Client: How does a binder cover greasy helical side chains while accommodating the charges around them? That is the problem at this site on the TrmE-type G domain of Legionella pneumophila MnmE, a tRNA modification GTPase.

The target: GLSLVIAGRPNAGKSTLINNLAGRDVAIVTEIAGTTRDIMREHILLDDIPLHIIDTAGLRDSDDLVEKEGIKRAWQELKRADCVLLVVDINNRDQQNSLLNELRLTLPNKIPIITVYNKIDTTKLTAKCDEHTVYLSAKTGEGLDELKKVIKQVVG

The starting minibinder: EEGETEEEKAARKKRIRAQLDILILDMMLLYGRIEKTDNQMIAAGASEAERKAVLDEFEAVFAEDFKEMRRLDEELKQ

Folding the sequences together gives this model.
């Protein structure tokens, strides 16, 4: 299957988005035992495209990431993604645009980055998308069809 | 601290975890820039000495971030 890494600042709405993208009632994000951090990967189907969903917060292991090898390992996982979803709280987009720029500078050019502006329900905006950008509300589900379309176009 | 409730402790630890997650992501990306820069220098035929001079500057930034990451991790344990 394809590897879809979901990145973003805390509280950008990643967990809610994962639930709705999976098409299930419950997000399965499990931390590895011993640090209460597991990465549960579900083989989900996005219109017959099998995906492995990886949350970058789940790559953190305090013992490993206090050492240089832990950072290297987390970088290698990010670098092996087939696609990166950068989830941004639309109310904090200026603060979070520096992360998009850094991802674009450091990831191999072959790895597409889709910017997801979440929480449009708190604004006057409606769902919309372009080639690599989606405006949606993970809370209400508005714009999820647009996201699925963009993911299929990018990885297809 | 005196009188810190379980709610206050949980909120403090949540804030520290958020700071740590941000710093870790920034460090992952810095590692990627170091790797990319070194690969570009190798492709351009740079000597080992030339590569070391440039990479030492990146390493100093990385070392400061590592120090902060360890500090935050220690605070999280309190």
């Amino acid at each position: 299957g394809l590897s879809l890494v979901i990145a973003g600042r805390p509280n950008a709405g990643k967990s809610t988005l994962i639930n709705n993208l999976a098409g299930r009632d419950v997000a399965i994000v499990t931390e590895i035992a011993g640090t209460t951090r597991d990465i549960m990967r579900e083989h989900i189907l996005l219109d017959d495209i099998p995906l492995h969903i990886i949350d970058t917060a789940g790559l953190r292991d305090s013992d490993d990431l206090v050492e240089k090898e832990g950072i290297k390992r987390a970088w290698q996982e990010l670098k092996r993604a087939d696609c990166v979803l950068l989830v941004v709280d639309i109310n904090n987009r200026d603060q979070q645009n520096s992360l998009l720029n850094e991802l674009r500078l450091t990831l191999p050019n072959k790895i597409p980055i889709i910017t997801v502006y979440n929480k449009i329900d708190t604004t006057k905006l409606t769902a919309k998308c372009d080639e690599h950008t989606v405006y949606l509300s993970a809370k209400t589900g508005e714009g999820l069809d647009e996201l699925k379309k963009v993911i299929k176009q990018v990885v297809g | 601290e005196e009188g810190e409730t379980e709610e206050e402790k949980a909120a403090r630890k949540k804030r520290i975890r958020a700071q740590l997650d941000i710093l870790i992501l920034d460090m992952m990306l810095l590692y990627g820039r170091i790797e990319k820069t070194d690969n570009q220098m190798i492709a351009a035929g740079a000597s080992e000495a030339e590569r070391k001079a440039v990479l030492d500057e990146f390493e100093a930034v990385f070392a400061e971030d590592f120090k902060e990451m360890r500090r935050l991790d220690e605070e999280l344990k309190q």

Consultant: It has to match both shape and charge, here using two helices. All structures and outcomes we discuss are computed, with nothing measured at the bench.

Client: Take the binder mutation Asp73→Asn. On the second helix, the aspartate forms a salt bridge with target Arg60 and touches Val66.

Consultant: It scores level with the start, which remains the working design. Asparagine only grazes target Arg60 and Asp63, so that bridge seems dispensable here.

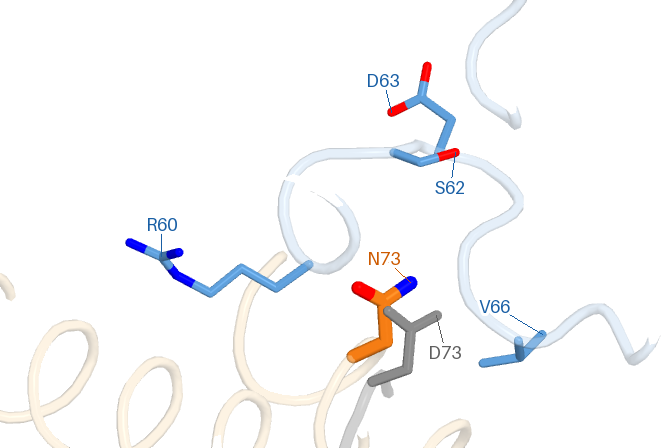
Asp73→Asn, with the old side chain gray, the new one orange, and target residues including Arg60, Asp63 and Val66 blue. Each close-up shows one of several predicted models, with close polar atoms joined by dashes; a bond that most other predictions lack is treated as absent in the text.

Client: What about Ile22→Thr + Ile24→His, on the first helix? Ile22 rests on target Pro10, and Ile24 on Arg60 and Leu65.

Consultant: The pair is computed to be favorable and becomes the working design. Thr22 brushes target Arg9 and Pro10, while His24 lies against Leu59, Arg60 and Ile71. A flat ring may suit that patch, but either mutation could be responsible.

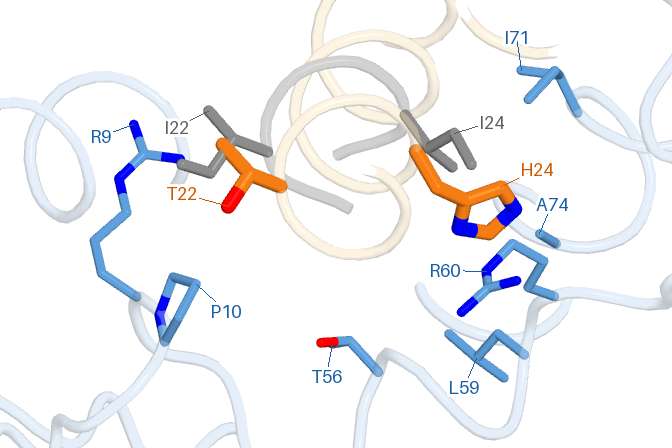
Ile22→Thr + Ile24→His near target Arg9, Pro10, Leu59, Arg60 and Ile71.

Client: And Met28→Ile? The methionine contacts target Leu59 and Ala74.

Consultant: This scores above the working design and is carried forward. Isoleucine keeps both partners and adds target Trp75. Nearby, binder Leu25 gains target Thr56, and binder Leu29 regains Glu102 and Leu103. A compact, branched side chain probably seats the helix more snugly.

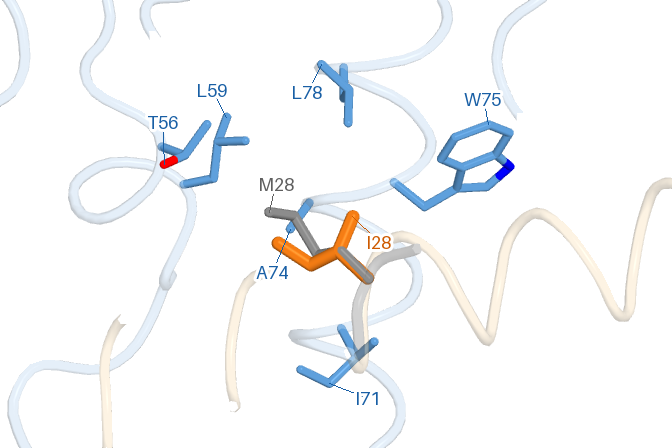
Met28→Ile beside target Leu59, Ala74 and Trp75.

Client: How does Leu20→Lys + Arg33→Lys fare? Leu20 skims target Arg60, while Arg33 bridges to Glu102 and leans on it and Thr106.

Consultant: There is no appreciable change, and neither is kept. Lys33 preserves the bridge and the Thr106 contact, suggesting that either positive side chain serves. Lys20 puts a like charge near target Arg60, without an evident net cost.

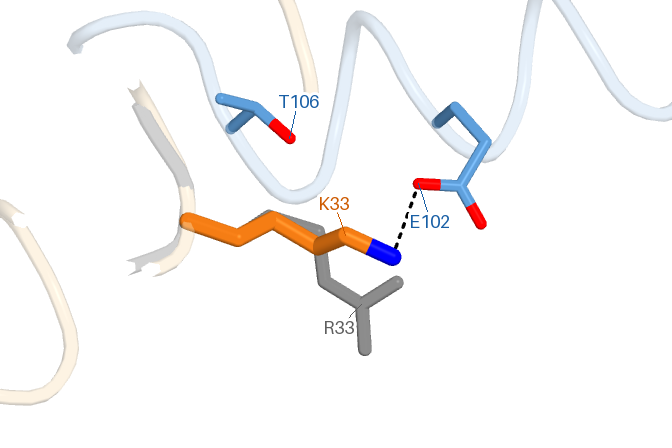
Arg33→Lys with target Glu102 and Thr106.

Client: Consider Asp21→Glu + Ala49→Glu. Asp21 pairs with target Arg60, and Ala49 has no lasting target contact.

Consultant: The result is computed to be neutral, so the working design stands. The longer Glu21 bridges to target Lys14 instead and touches Pro10 and Ala57, while Glu49 finds no partner. One ion pair may simply replace another.

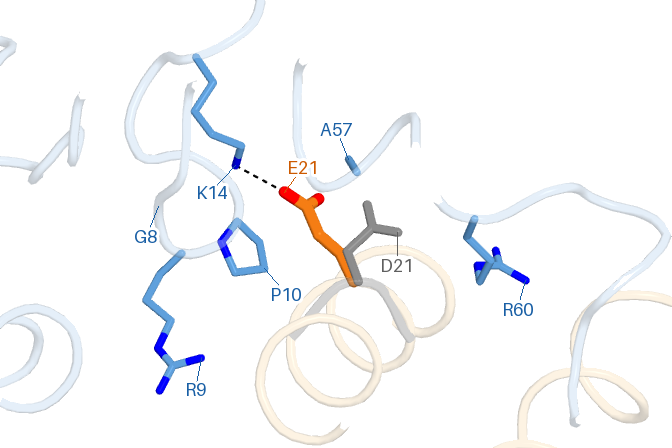
Asp21→Glu among target Pro10, Lys14, Ala57 and Arg60.

Client: What of His24→Phe + Ile34→Met? His24 now sits against target Leu59 and Arg60, and Ile34 makes no consistent contact.

Consultant: Together they score above the working design and replace it. Phe24 keeps those partners and adds target Val66, Ile71 and Ala74. Target Arg60 also switches its salt bridge from binder Asp21 to Asp73. Since Met34 stays off the interface, a nonpolar ring filling a greasy hollow is the likelier cause, though it is not isolated.

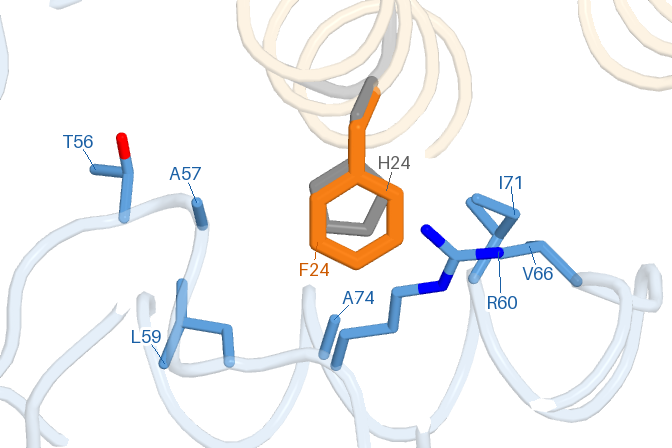
His24→Phe amid target Leu59, Arg60, Val66, Ile71 and Ala74.

Client: Then Ala18→Val + Asp73→Phe? Ala18 touches target Pro10, and Asp73 holds that bridge to Arg60.

Consultant: That design is computed to be unfavorable and is dropped. Val18 scarcely reaches target Pro10 and Asn11, and Phe73 trades the bridge for contact with Leu65. Asparagine lost the bridge harmlessly earlier, so added bulk at either position may be the trouble.

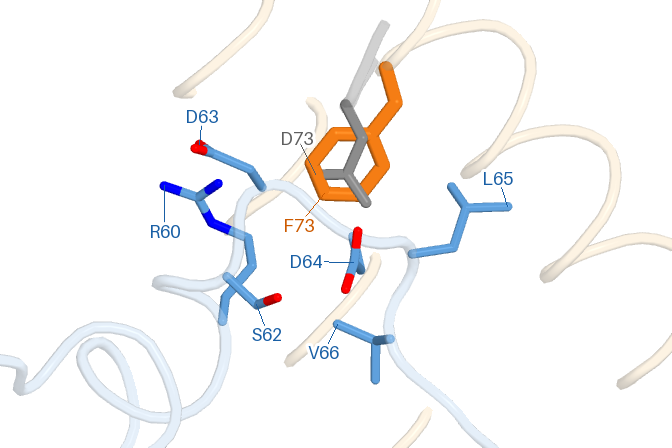
Asp73→Phe by target Arg60, Leu65 and Val66.

Client: How about Glu1→His + Tyr31→Trp? Glu1 has no regular target partner, while Tyr31 lies across target Ile71, Lys72 and Trp75.

Consultant: It scores about even and is not adopted. His1 remains unengaged, and Trp31 adds target Lys68 to the same partners. The larger ring apparently offers little more.

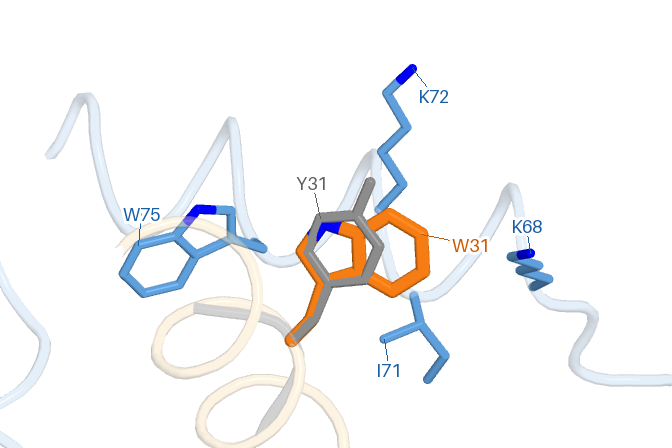
Tyr31→Trp against target Lys68, Ile71, Lys72 and Trp75.

Client: And Leu25→Met + Asp73→Asn? Leu25 nestles against target Thr56 and Leu99, and Asp73 pairs with Arg60.

Consultant: This one scores below the working design, which stays. Met25 retains target Thr56 but loses Leu99, and Asn73 exchanges its bridge for a hydrogen bond to the backbone of target Asp64. Given the earlier neutral asparagine, I suspect the loss of leucine's branched shape, although the background differs.

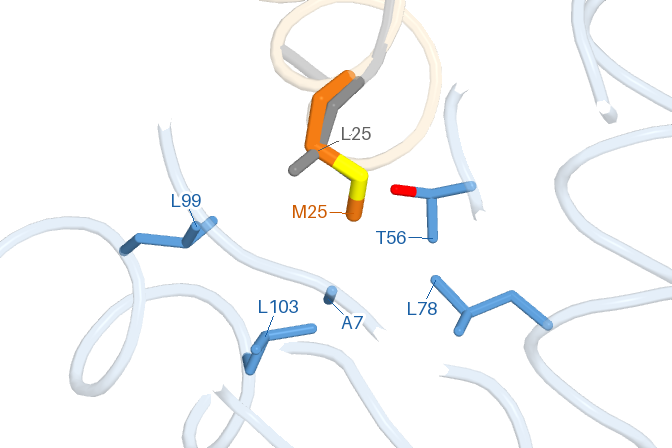
Leu25→Met near target Thr56, Leu99 and Leu103.

Client: What happens with Phe24→Leu + Asp73→Glu? The ring touches target Leu59, Arg60, Val66, Ile71 and Ala74, and the aspartate bridges to Arg60.

Consultant: The combination is computed to be unfavorable and is set aside. Leu24 holds only target Leu59. Glu73 gives up the bridge, touching target Leu65 and hydrogen bonding to the Val66 backbone. An underfilled hollow at 24 is plausible, but the glutamate may contribute.

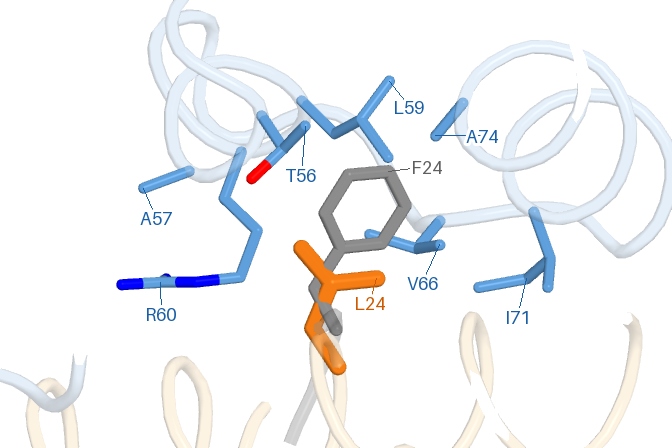
Phe24→Leu with target Leu59, Arg60, Val66, Ile71 and Ala74.

Client: Take Glu59→Asp + Asp73→Asn. These binder acids pair with target Lys68 and Arg60, respectively.

Consultant: The design scores on a par with the working one, which is retained. Asp59 still reaches Lys68, while Asn73 merely brushes target Leu65. Again the bridge from 73 looks optional.

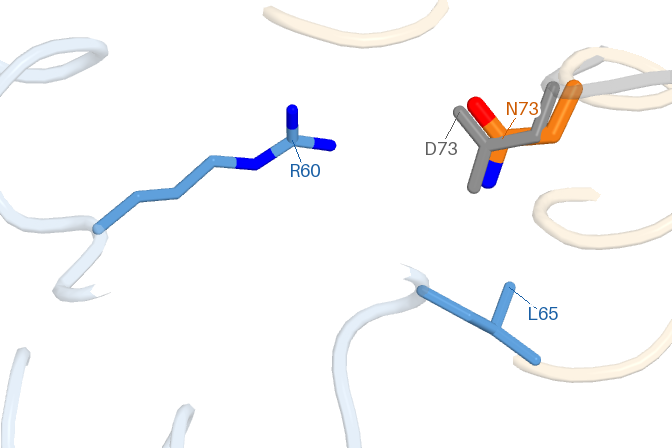
Asp73→Asn beside target Arg60 and Leu65.

Client: What does Asp21→Glu do alone? In this working design, Asp21 rests on target Ala57.

Consultant: It is computed to make little difference and is left out. Glu21 keeps Ala57, adds target Pro10 and bridges to Lys14, while binder Leu25 loses target Thr56. Those changes may cancel.

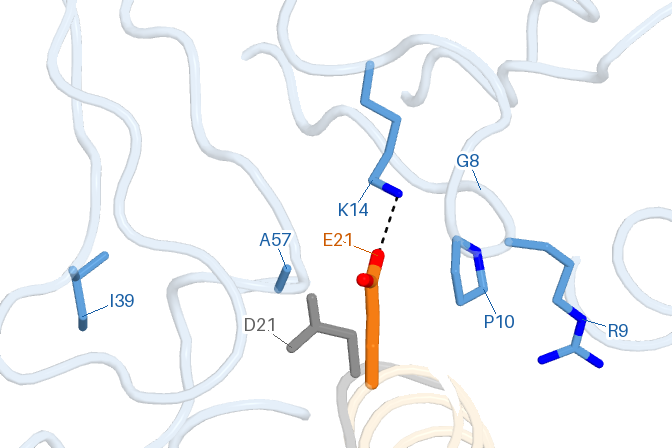
Asp21→Glu near target Pro10, Lys14 and Ala57.

Client: And Tyr31→Met, replacing the ring that covers target Ile71, Lys72 and Trp75?

Consultant: The two score alike, so tyrosine stays. Methionine reaches the same residues plus target Lys68. This position seems content with a sizable, largely nonpolar side chain, aromatic or not.

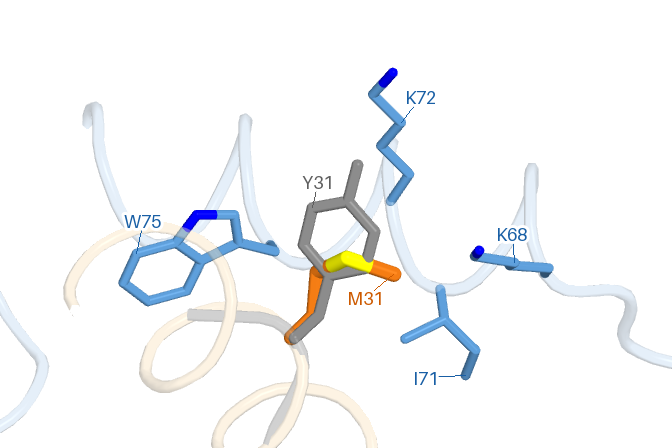
Tyr31→Met alongside target Lys68, Ile71, Lys72 and Trp75.

Client: How does Leu25→Tyr fare? The leucine's partners are target Thr56 and Leu99.

Consultant: It scores far below the working design and is discarded. Tyr25 leaves Leu99 for target Ala7, hydrogen bonding to Thr56 and the Gly8 backbone. Binder Asp26 loses its bridge to target Arg9, and binder Leu29 loses Leu103. The long, polar-tipped ring probably disturbs the fit more than its hydrogen bonds repay.

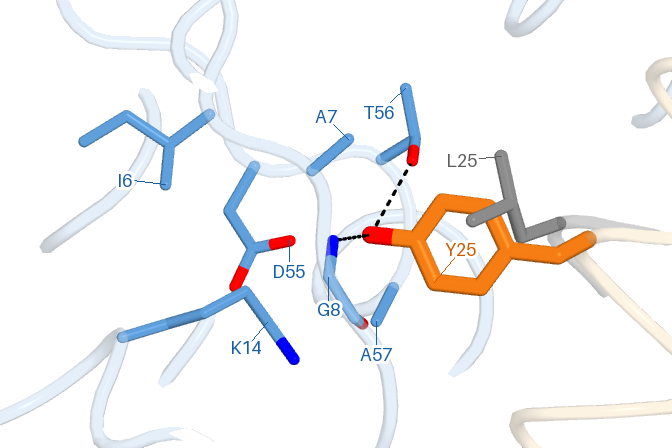
Leu25→Tyr among target Ala7, Gly8 and Thr56.

Client: What about Gly32→Tyr? The glycine lightly touches target Trp75 and Thr106.

Consultant: That is computed to be strongly unfavorable, and glycine stays. The prediction yields no trustworthy bound arrangement, so contacts cannot explain it. My inference is that the helix passes too close to the target here to admit a ring.

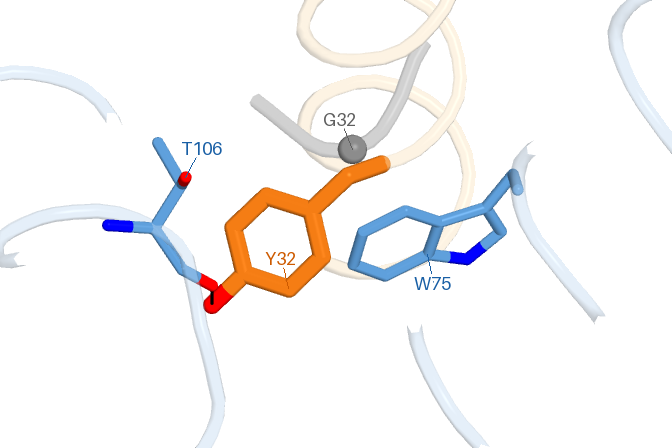
Gly32→Tyr with target Trp75 and Thr106.

Client: And Asp21→Phe + Leu29→Thr? Asp21 contacts target Ala57, and Leu29 lies on Glu102 and Leu103.

Consultant: This pair scores far below the working design and is not kept. Phe21 spreads over target Arg9, Pro10, Lys14, Thr56 and Ala57, while Thr29 retains only Glu102. Binder Leu25 loses both Thr56 and Leu99. The ring may displace it, or the small, polar threonine may loosen the packing; the two effects are not separated.

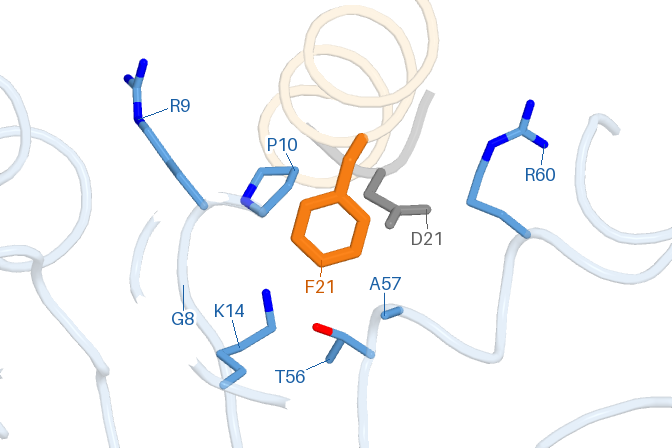
Asp21→Phe amid target Arg9, Pro10, Lys14, Thr56 and Ala57.

Client: Which design ranks highest overall?

Consultant: The one carrying Ile22→Thr + Ile24→Phe + Met28→Ile + Ile34→Met. It scores far above the start, and its interface is predicted with confidence.

Its sequence: EEGETEEEKAARKKRIRAQLDTLFLDMILLYGRMEKTDNQMIAAGASEAERKAVLDEFEAVFAEDFKEMRRLDEELKQ

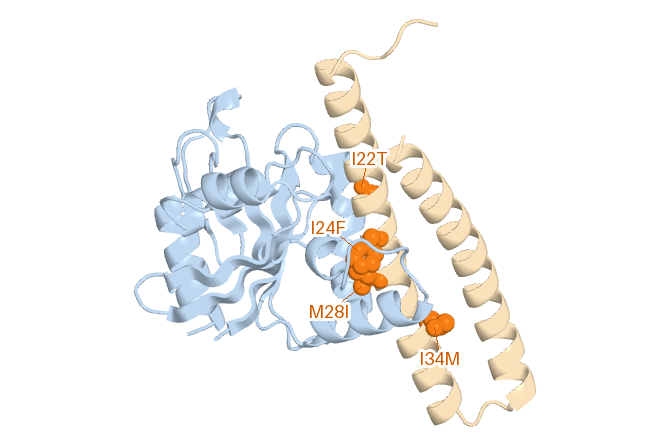
The final complex, with the target pale blue, the binder pale orange and side chains that differ from the start as orange spheres.

Client: So what does this target want from a binder?

Consultant: The predictions favor a closely fitted nonpolar face on the first helix. That means phenylalanine at 24 against target Leu59, Val66, Ile71 and Ala74, and isoleucine at 28 reaching Trp75, the only gain traced to a single mutation. Leucines at 25 and 29 meet target Leu99 and Leu103, while position 31 accepts tyrosine, tryptophan or methionine.

Around that face, binder Asp26, Arg33, Glu35, Glu59 and Asp73 are modelled pairing with target Arg9, Glu102, Lys79, Lys68 and Arg60, respectively. This rim appears more forgiving, tolerating lysine at 33, aspartate at 59 and asparagine at 73. The predictions weigh most heavily against tyrosine at 25 or 32, and against phenylalanine at 21 combined with threonine at 29. They favor preserving the central fit over adding contacts that disturb it.